Biochemist: The target is tropomyosin from Colocasia esculenta, and the most distinctive feature of the site is the target's only tryptophan, set among helices rich in leucine and arginine. A 65-residue minibinder sits against it. Here are the two starting sequences.
Target: MGQVDMTGEIASLRALLHSAVQDREIARREMEQLRAELAGVRRAQAGASSSRAAVEGSQSDLEDWLESALGRAEEAKAELTESVTELRTATARVAQLQEETEMVAAERDRLRTQVEELTRELALLRTQGPVADQAELTRLRTELVVQ
Starting binder: SRDDRKIRLIEAFIEVFDLEDEVLDEIDDVLDDGEDSPEALRRVEDLIEDSRDREQRIYEDALDA

Predicted complex (target, then binder):
């Protein structure tokens, strides 16, 4: 009962993992789309390098796409990074609680051993005490008779 | 050029995403296999820390090129 309940903390960790997996799936679709768009841009650049007029005609569209794509990439990556950061924080908290629980268990075990040792010493003293008391009585009895 | 630099940045973001995607798969595997043991949780922390270092290098390479 004095131990921290790890079940709730572990459940929270798995919930954060599930949330990060959901964020990954959304971001994956966006990154796959960006990767495909980028491949098209690179093909257009290769074709345009063989035609000066095509390069000039597509430059404004390329700049518009680059601004949009950069923002989309940053946003998708930032959301996943935030979810992974929350996961790391939760993992560190669970690890810390486990370490604290181990320390408390070790202290409990040490105290239990100490109680067991004291109990054994008390039992030995009771055994030695009755024998010592009997020897004392025997000695006193002997002294009374010799008178 | 300016356009080339923006393309390199977009490529770096995609590469970092691929790295985080792989790291999440590894974390999922560790937690499924390790059943949330102390050793499994320490491995998860290490995986996340290693990914942060690798991500930083990806950004630095893209910005220096």
């Amino acid at each position: 009962m004095g131990q921290v309940d790890m079940t709730g903390e572990i459940a929270s960790l798995r919930a954060l993992l599930h949330s990060a997996v959901q964020d990954r799936e959304i971001a994956r679709r966006e990154m796959e789309q960006l990767r495909a768009e980028l491949a098209g841009v690179r093909r257009a650049q290769a074709g345009a390098s063989s035609s000066r007029a095509a390069v000039e005609g597509s430059q404004s569209d390329l700049e518009d796409w680059l601004e949009s794509a950069l923002g989309r990439a940053e946003e998708a990556k930032a959301e996943l990074t935030e979810s992974v950061t929350e996961l790391r924080t939760a993992t560190a908290r669970v690890a810390q609680l486990q370490e604290e629980t181990e320390m408390v268990a070790a202290e409990r075990d040490r105290l239990r051993t100490q109680v067991e040792e004291l109990t054994r010493e008390l039992a030995l003293l009771r055994t030695q005490g009755p024998v010592a008391d009997q020897a004392e009585l025997t000695r006193l009895r002997t002294e009374l008779v010799v008178q | 050029s300016r356009d080339d630099r923006k393309i390199r940045l977009i490529e770096a973001f995609i590469e970092v995403f691929d790295l985080e995607d792989e790291v999440l798969d590894e974390i999922d595997d560790v937690l499924d296999d390790g059943e949330d043991s102390p050793e499994a949780l320490r491995r998860v922390e290490d995986l996340i820390e290693d990914s942060r270092d690798r991500e930083q290098r990806i950004y630095e390479d893209a910005l220096d090129a």
What holds them together?

Structural biologist: Keep in mind that every structure and every binding effect here is computed, not measured. In the model, the binder's first helix lays Ile10 over the target's Trp65, Ala69 and Leu70. Binder acids such as Glu11 and Asp18 pair with target arginines, here Arg42 and Arg35. After a loop, the second helix adds Leu41 and Ile48. I'll call the best design so far the parent; for now, that is this one.

Biochemist: Start at the tryptophan, then. The first variant puts tryptophan in place of Ile10 and isoleucine in place of Asp18, both in helix 1. Is binding to the target higher or lower?

Structural biologist: Lower, by a large predicted margin, so the parent stays. Ile10 covers Trp65, Ala69 and Leu70, and Asp18 forms a salt bridge with the target's Arg35. The variant has no dependable pose, so its new contacts can't be read. Isoleucine has no charge to offer Arg35, which probably hurts, but the two edits aren't separated.

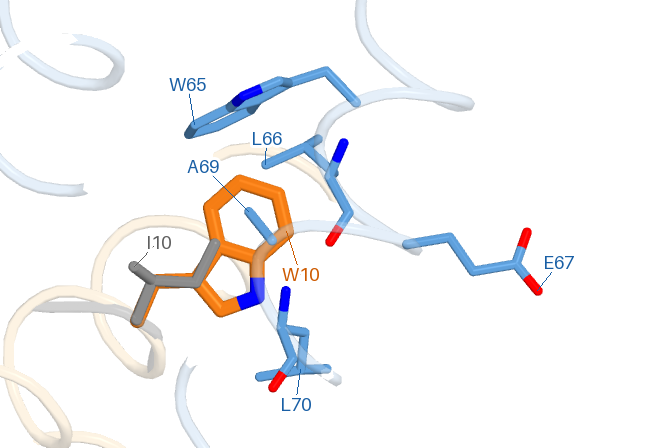
Tryptophan in place of the binder's Ile10, new side chain orange and old one gray, near the target's Trp65, Leu66, Glu67, Ala69 and Leu70 in blue, with the variant laid onto the earlier pose. Only one of the repeated predictions is pictured each time, with dashes for its possible hydrogen bonds; some don't hold up in repeat predictions, and the text doesn't count them.

Biochemist: Sorry for my English, but with valine in place of Ile7 in helix 1 and lysine in place of Ile48 in helix 2, is the binding going down?

Structural biologist: Yes, it is predicted to go down, and the parent is kept. Ile7 rests on the target's Leu38 and Leu66; the smaller Val7 only grazes them. Lys48 still lies against the target's Val84 and Arg88, as Ile48 did, but it probably suffers from putting a positive charge beside an arginine.

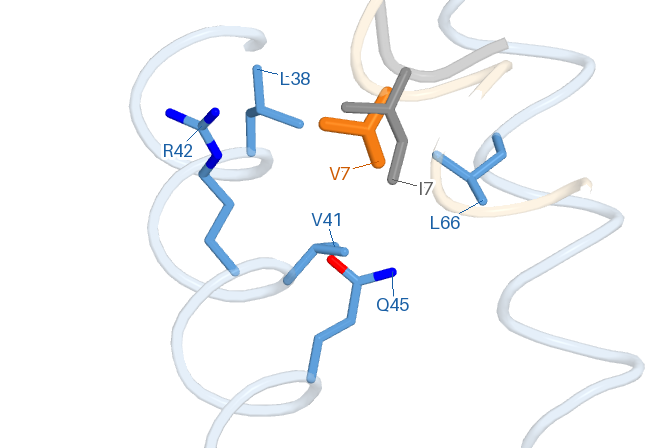
Valine in place of the binder's Ile7, with the target's Leu38, Val41, Arg42, Gln45 and Leu66.

Biochemist: Next come arginine in place of Phe13, glutamate in place of Leu24 and serine in place of Pro38. Should I prioritize this variant when choosing which binders to make?

Structural biologist: No, deprioritize it; predicted binding falls steeply, and the parent stands. Phe13 lies on the target's Leu70, Ala73, Glu74 and Lys77, and Leu24 on Arg24, Leu80, Val84 and Leu87. Pro38 makes only slight contact. The variant's pose is unreliable, but putting charge into two greasy contacts is a likely cause.

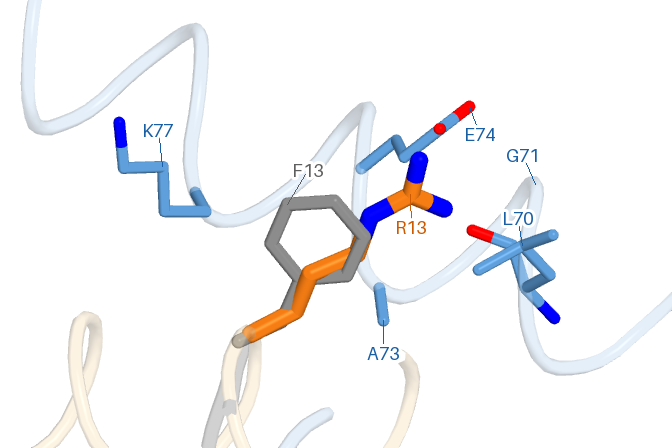
Arginine in place of the binder's Phe13, with the target's Leu70, Gly71, Ala73, Glu74 and Lys77, the variant laid onto the earlier pose.

Biochemist: Categorise this pair, both in helix 1: tyrosine in place of Phe13, and valine in place of Ile27. Affinity-enhancing, affinity-reducing or affinity-neutral?

Structural biologist: Affinity-enhancing, by prediction, and this variant becomes the parent. Tyr13 keeps the contacts with the target's Ala73, Glu74 and Lys77, though the one with Leu70 weakens. Val27 touches Leu17 and Leu87 as lightly as Ile27 did. Tyrosine stays aromatic while adding a polar group, which may suit the charged neighbours, but the edits were made together.

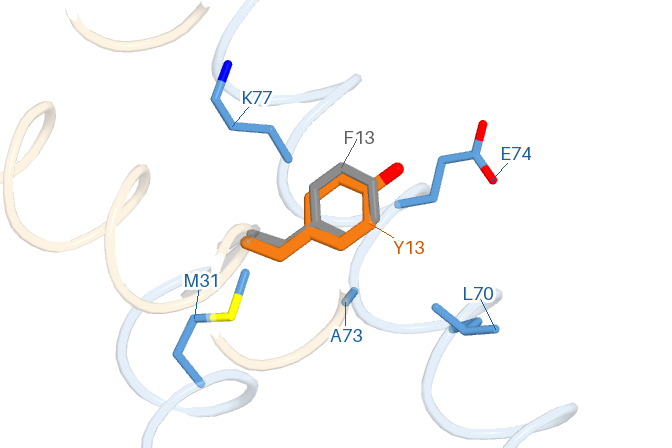
Tyrosine in place of the binder's Phe13, with the target's Met31, Leu70, Ala73, Glu74 and Lys77.

Biochemist: Now a single edit in helix 2: aspartate in place of Glu49. Is it a gain-of-affinity substitution?

Structural biologist: Yes, predicted affinity improves by a large step, and the edit is carried forward. Glu49 both leans on the target's Arg88 and forms a salt bridge with it. Asp49 keeps the salt bridge, while the binder's Glu45 now rests on Arg88 too. Perhaps the shorter acid leaves room for both.

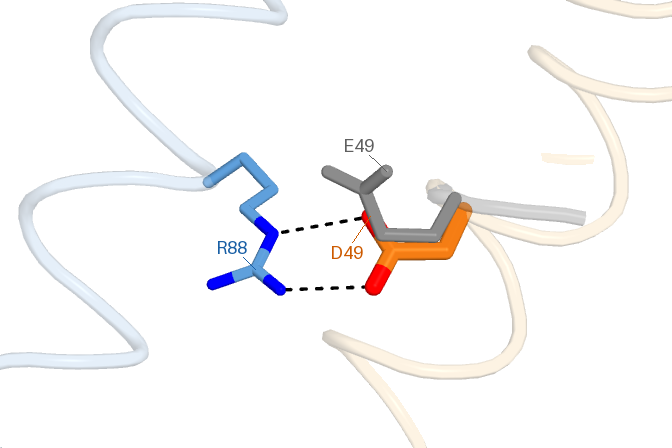
Aspartate in place of the binder's Glu49, with the target's Arg88.

Biochemist: The next variant has isoleucine in place of Glu11, arginine in place of Tyr13 and aspartate in place of Tyr59. Higher or lower binding?

Structural biologist: Much lower, by prediction; the parent is unchanged. Ile11 still meets the target's Leu38 but loses the salt bridge with Arg42. Arg13 gains one with Glu74, yet gives up Ala73 and Lys77, and Asp59 has no steady contact. The whole pose shifts, and Ile10 comes off Trp65. The lost charge pair at Arg42 may contribute, but no edit can be singled out.

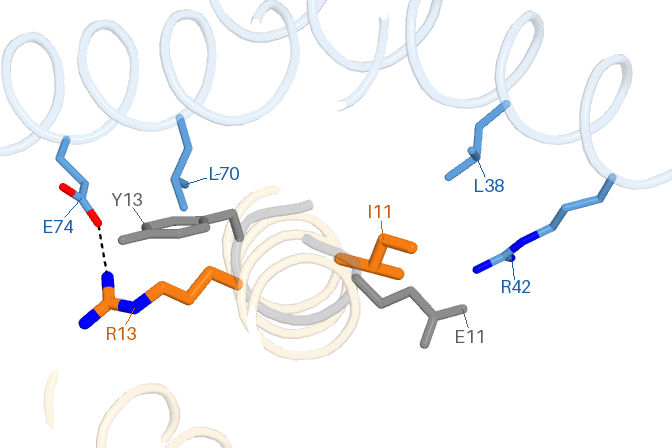
Arginine in place of the binder's Tyr13 and isoleucine in place of Glu11, with the target's Leu38, Arg42, Leu70 and Glu74, the old binder laid onto the new pose.

Biochemist: Sorry for my English again: with isoleucine in place of Lys6, aspartate in place of Glu45 and lysine in place of Arg52, does the binding go down?

Structural biologist: Yes, far down in the predictions, so the parent remains. Ile6 keeps the target's Leu66 but loses Lys6's salt bridge with Glu67. Asp45 holds its salt bridge with Arg88 but no longer reaches Thr91 and Ala92, plausibly because it is shorter. Lys52 loses Arg52's hydrogen bonds to Thr85 and the backbone of Thr81.

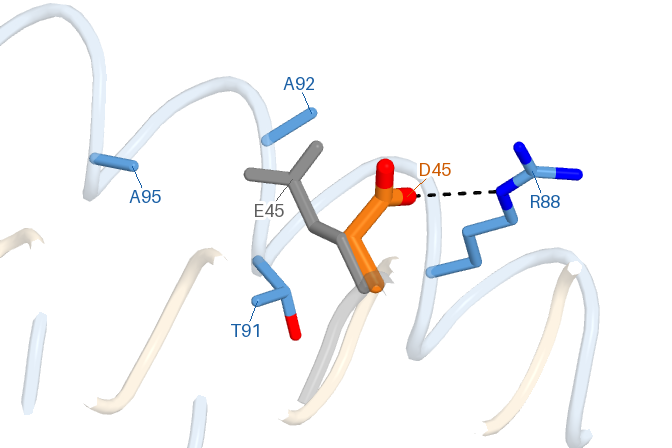
Aspartate in place of the binder's Glu45, with the target's Arg88, Thr91, Ala92 and Ala95.

Biochemist: Should I prioritize a variant with aspartate in place of Tyr13, arginine in place of Ile14 and tyrosine in place of Phe17?

Structural biologist: No, leave it low on the list; predicted binding drops sharply and the parent holds. In the parent, Ile14 sits on the target's Leu34 and Arg35, and Phe17 spans Arg24, Ala27, Arg28, Met31 and Leu80. The variant gives no trustworthy pose. Asp13 near Glu74 and Arg14 near Arg35 would both set like charges together, a probable problem.

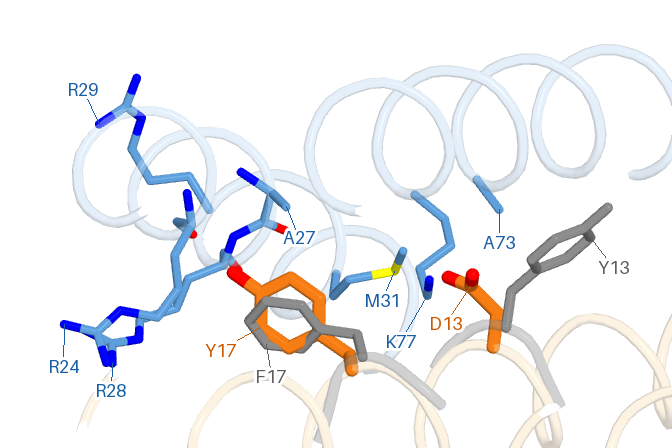
Tyrosine in place of the binder's Phe17 and aspartate in place of Tyr13, with the target's Arg24, Ala27, Arg28, Arg29, Met31, Ala73 and Lys77, the variant laid onto the earlier pose.

Biochemist: Categorise this one: arginine in place of Asp18, aspartate in place of Gly34 in the loop, and tyrosine in place of Glu45.

Structural biologist: Strongly affinity-reducing, by prediction; the parent stays. Arg18 swaps a salt bridge with the target's Arg35 for a faint contact between two positive charges. Tyr45 hydrogen-bonds to Arg88 but loses the salt bridge and Thr91. Asp34 finds no steady partner. Losing two charge pairs is the likeliest reason.

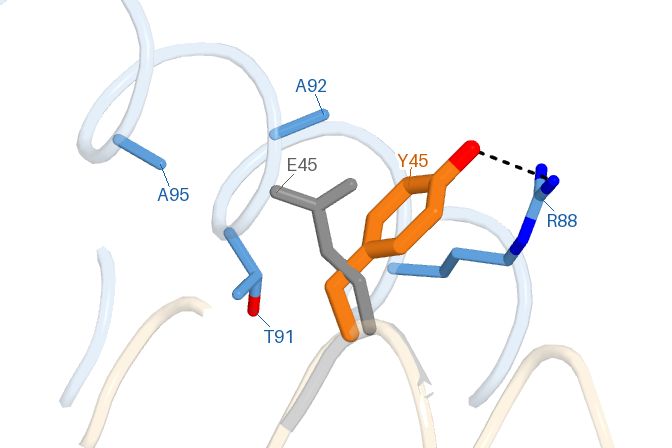
Tyrosine in place of the binder's Glu45, with the target's Arg88, Thr91, Ala92 and Ala95.

Biochemist: Is this a gain-of-affinity set: phenylalanine in place of Ile14, serine in place of Asp21 and isoleucine in place of Val44?

Structural biologist: Yes, predicted affinity improves, and this variant is the new parent. Phe14 keeps the target's Leu34 and Arg35 and adds Met31. Ser21 gives up salt bridges with Arg24 and Arg28 but still hydrogen-bonds to Arg28. Ile44 stays on Thr91. The larger greasy surface of Phe14 may help, though the edits aren't tested apart.

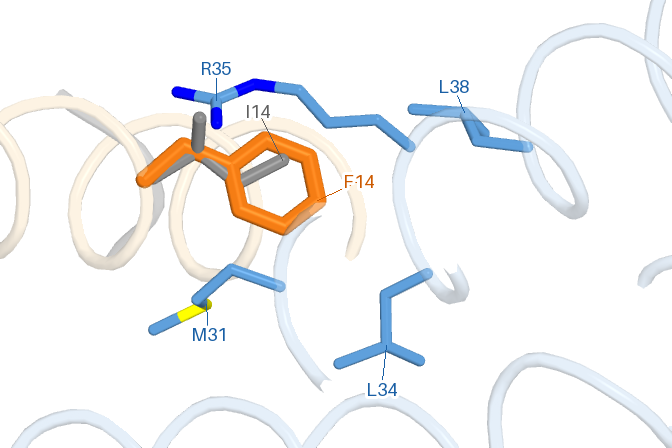
Phenylalanine in place of the binder's Ile14, with the target's Met31, Leu34, Arg35 and Leu38.

Biochemist: Back to the start of helix 1: arginine in place of Asp3, leucine in place of Ile7 and leucine in place of Val23. Higher or lower?

Structural biologist: Neither; predicted binding is essentially the same, and the parent is kept. Asp3 sits near the target's Glu63, an unfavourable pairing, and touches Leu66. Arg3 covers Leu62 and Leu66. Leu7 settles on Leu66, and Leu23 grazes Val84 as Val23 did. The contacts don't explain why the new ones bring no gain.

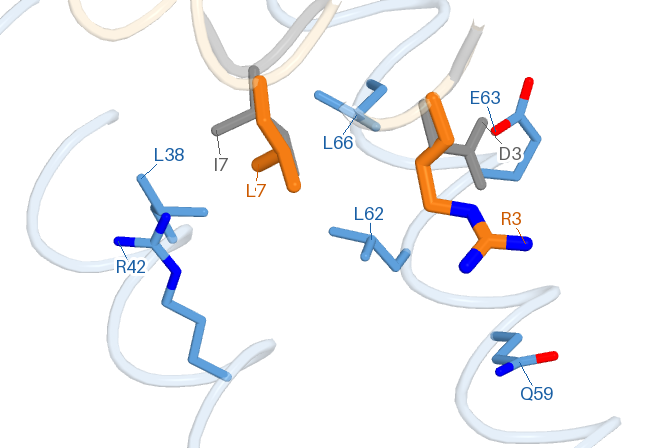
Arginine in place of the binder's Asp3 and leucine in place of Ile7, with the target's Leu38, Arg42, Gln59, Leu62, Glu63 and Leu66.

Biochemist: And with arginine in place of Asp3 alone, is the binding going down?

Structural biologist: No, it is predicted to stay level, and the parent doesn't change. Arg3 again lies on the target's Leu62 and Leu66, and the acid-to-acid clash with Glu63 is gone. No salt bridge with Glu63 appears, which may be why so little is won.

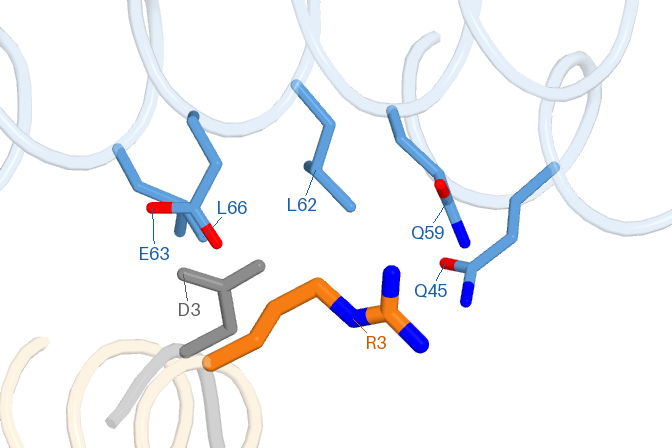
Arginine in place of the binder's Asp3, with the target's Gln45, Gln59, Leu62, Glu63 and Leu66.

Biochemist: Should I prioritize leucine in place of Phe14, tyrosine in place of Ile48 and arginine in place of Tyr59?

Structural biologist: No, predicted binding falls, and the parent stays. Leu14 loses the target's Leu34 and the backbone hydrogen bond to Arg35. Tyr48 trades Val84 for Thr91. Arg59 replaces Tyr59's hydrogen bond to Lys77 with two neighbouring positive charges, a likely penalty among three untangled edits.

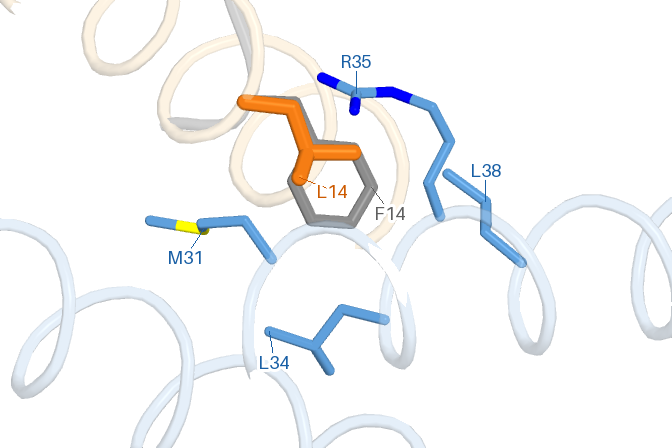
Leucine in place of the binder's Phe14, with the target's Met31, Leu34, Arg35 and Leu38.

Biochemist: Categorise serine in place of Phe14, methionine in place of Asp28 and tryptophan in place of Asp36, the last in the loop.

Structural biologist: Affinity-neutral, by prediction; the parent is retained. Ser14 drops the greasy contacts with the target's Met31 and Leu34, keeping hydrogen bonds to Arg35. Met28 adds Val21 to Leu17, and Trp36 adds Leu13 and Arg14 to Ile10. The new greasy contacts may offset the lost ones.

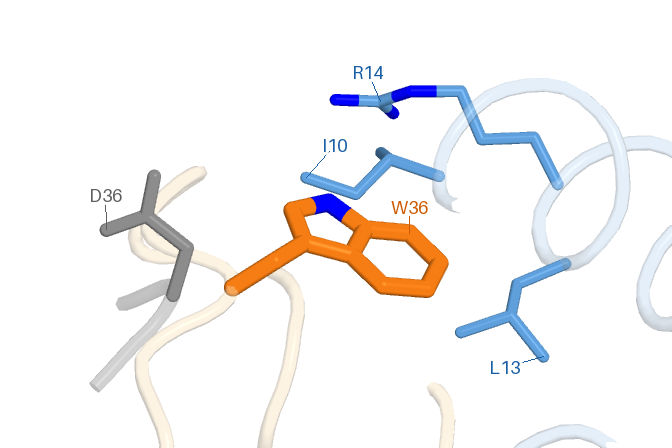
Tryptophan in place of the binder's Asp36, with the target's Ile10, Leu13 and Arg14.

Biochemist: Is arginine in place of Asp3, with leucine in place of Ile7 and threonine in place of Ser37, a gain-of-affinity combination?

Structural biologist: No, predicted affinity is unchanged, and so is the parent. Arg3 and Leu7 rest on the target's Leu62 and Leu66 as before. Thr37 brushes Ile10 and Gln98, while the neighbouring Asp36 loses its backbone hydrogen bond to Gln98. Such small changes at the edge may simply cancel.

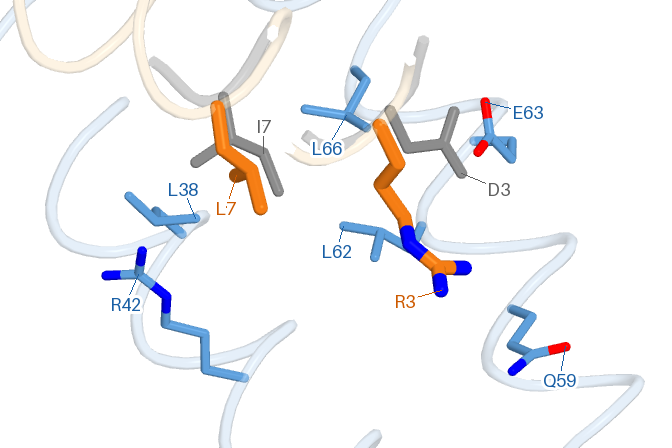
Arginine in place of the binder's Asp3 and leucine in place of Ile7, with the target's Leu38, Arg42, Gln59, Leu62, Glu63 and Leu66.

Biochemist: Then leucine in place of Ile10, with isoleucine in place of Glu20. Higher or lower?

Structural biologist: Neither, according to the predictions; the parent stands. Leu10 covers the target's Trp65, Ala69 and Leu70 just as Ile10 does, as expected for side chains of equal size. Ile20 keeps Leu80 but loses Val84 and the hydrogen bond to Thr81.

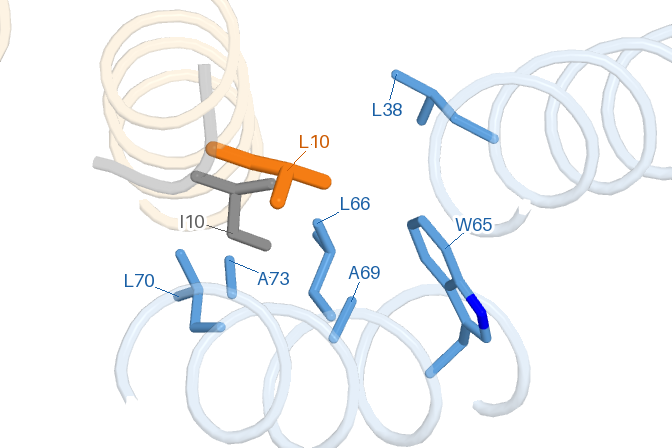
Leucine in place of the binder's Ile10, with the target's Leu38, Trp65, Leu66, Ala69, Leu70 and Ala73.

Biochemist: Which design is the best overall?

Structural biologist: The parent carrying Tyr13, Phe14, Ser21, Val27, Ile44 and Asp49. It is predicted to bind far more strongly than the starting design.
Final binder: SRDDRKIRLIEAYFEVFDLESEVLDEVDDVLDDGEDSPEALRRIEDLIDDSRDREQRIYEDALDA

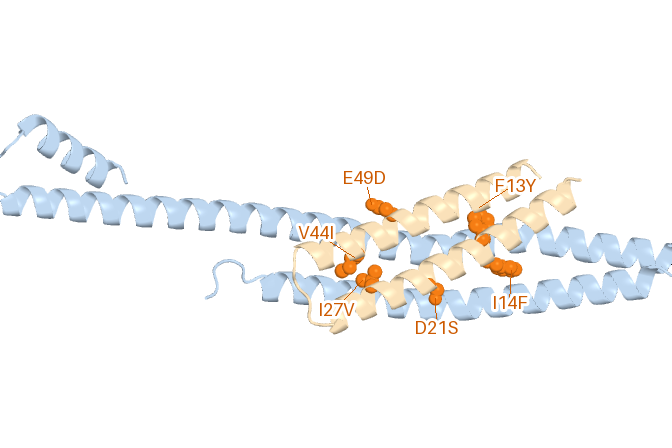
The whole final complex, target pale blue and binder pale orange, with side chains that differ from the start as orange spheres.

Biochemist: So what does this target want from a binder?

Structural biologist: The predictions favor a greasy stripe along helix 1, flanked by acids. Position 10 takes isoleucine or leucine over the target's Trp65. Position 13 favors an aromatic, since every variant with a charge there falls far. Phe17 and Leu24 look worth keeping, though their replacements were only tried in company. Phe14 is a softer preference: leucine appears in a weaker variant, serine in a level one.

Biochemist: And the charges?

Structural biologist: The target's arginines want acids. Asp49 against Arg88 is the clearest lesson, because that edit was made alone. Glu11, Asp18 and Glu45 fit the same pattern, but their replacements always came with other edits. In helix 2, Ile48 and Arg52 also seem worth holding. Position 3 is permissive, as arginine there changes little.

Biochemist: What should I avoid?

Structural biologist: The predictions speak against adding positive charge beside the target's Arg35, Arg88 or Lys77, and against burying charge in the greasy stripe. Extra contacts alone are no guarantee either, as Arg3 shows.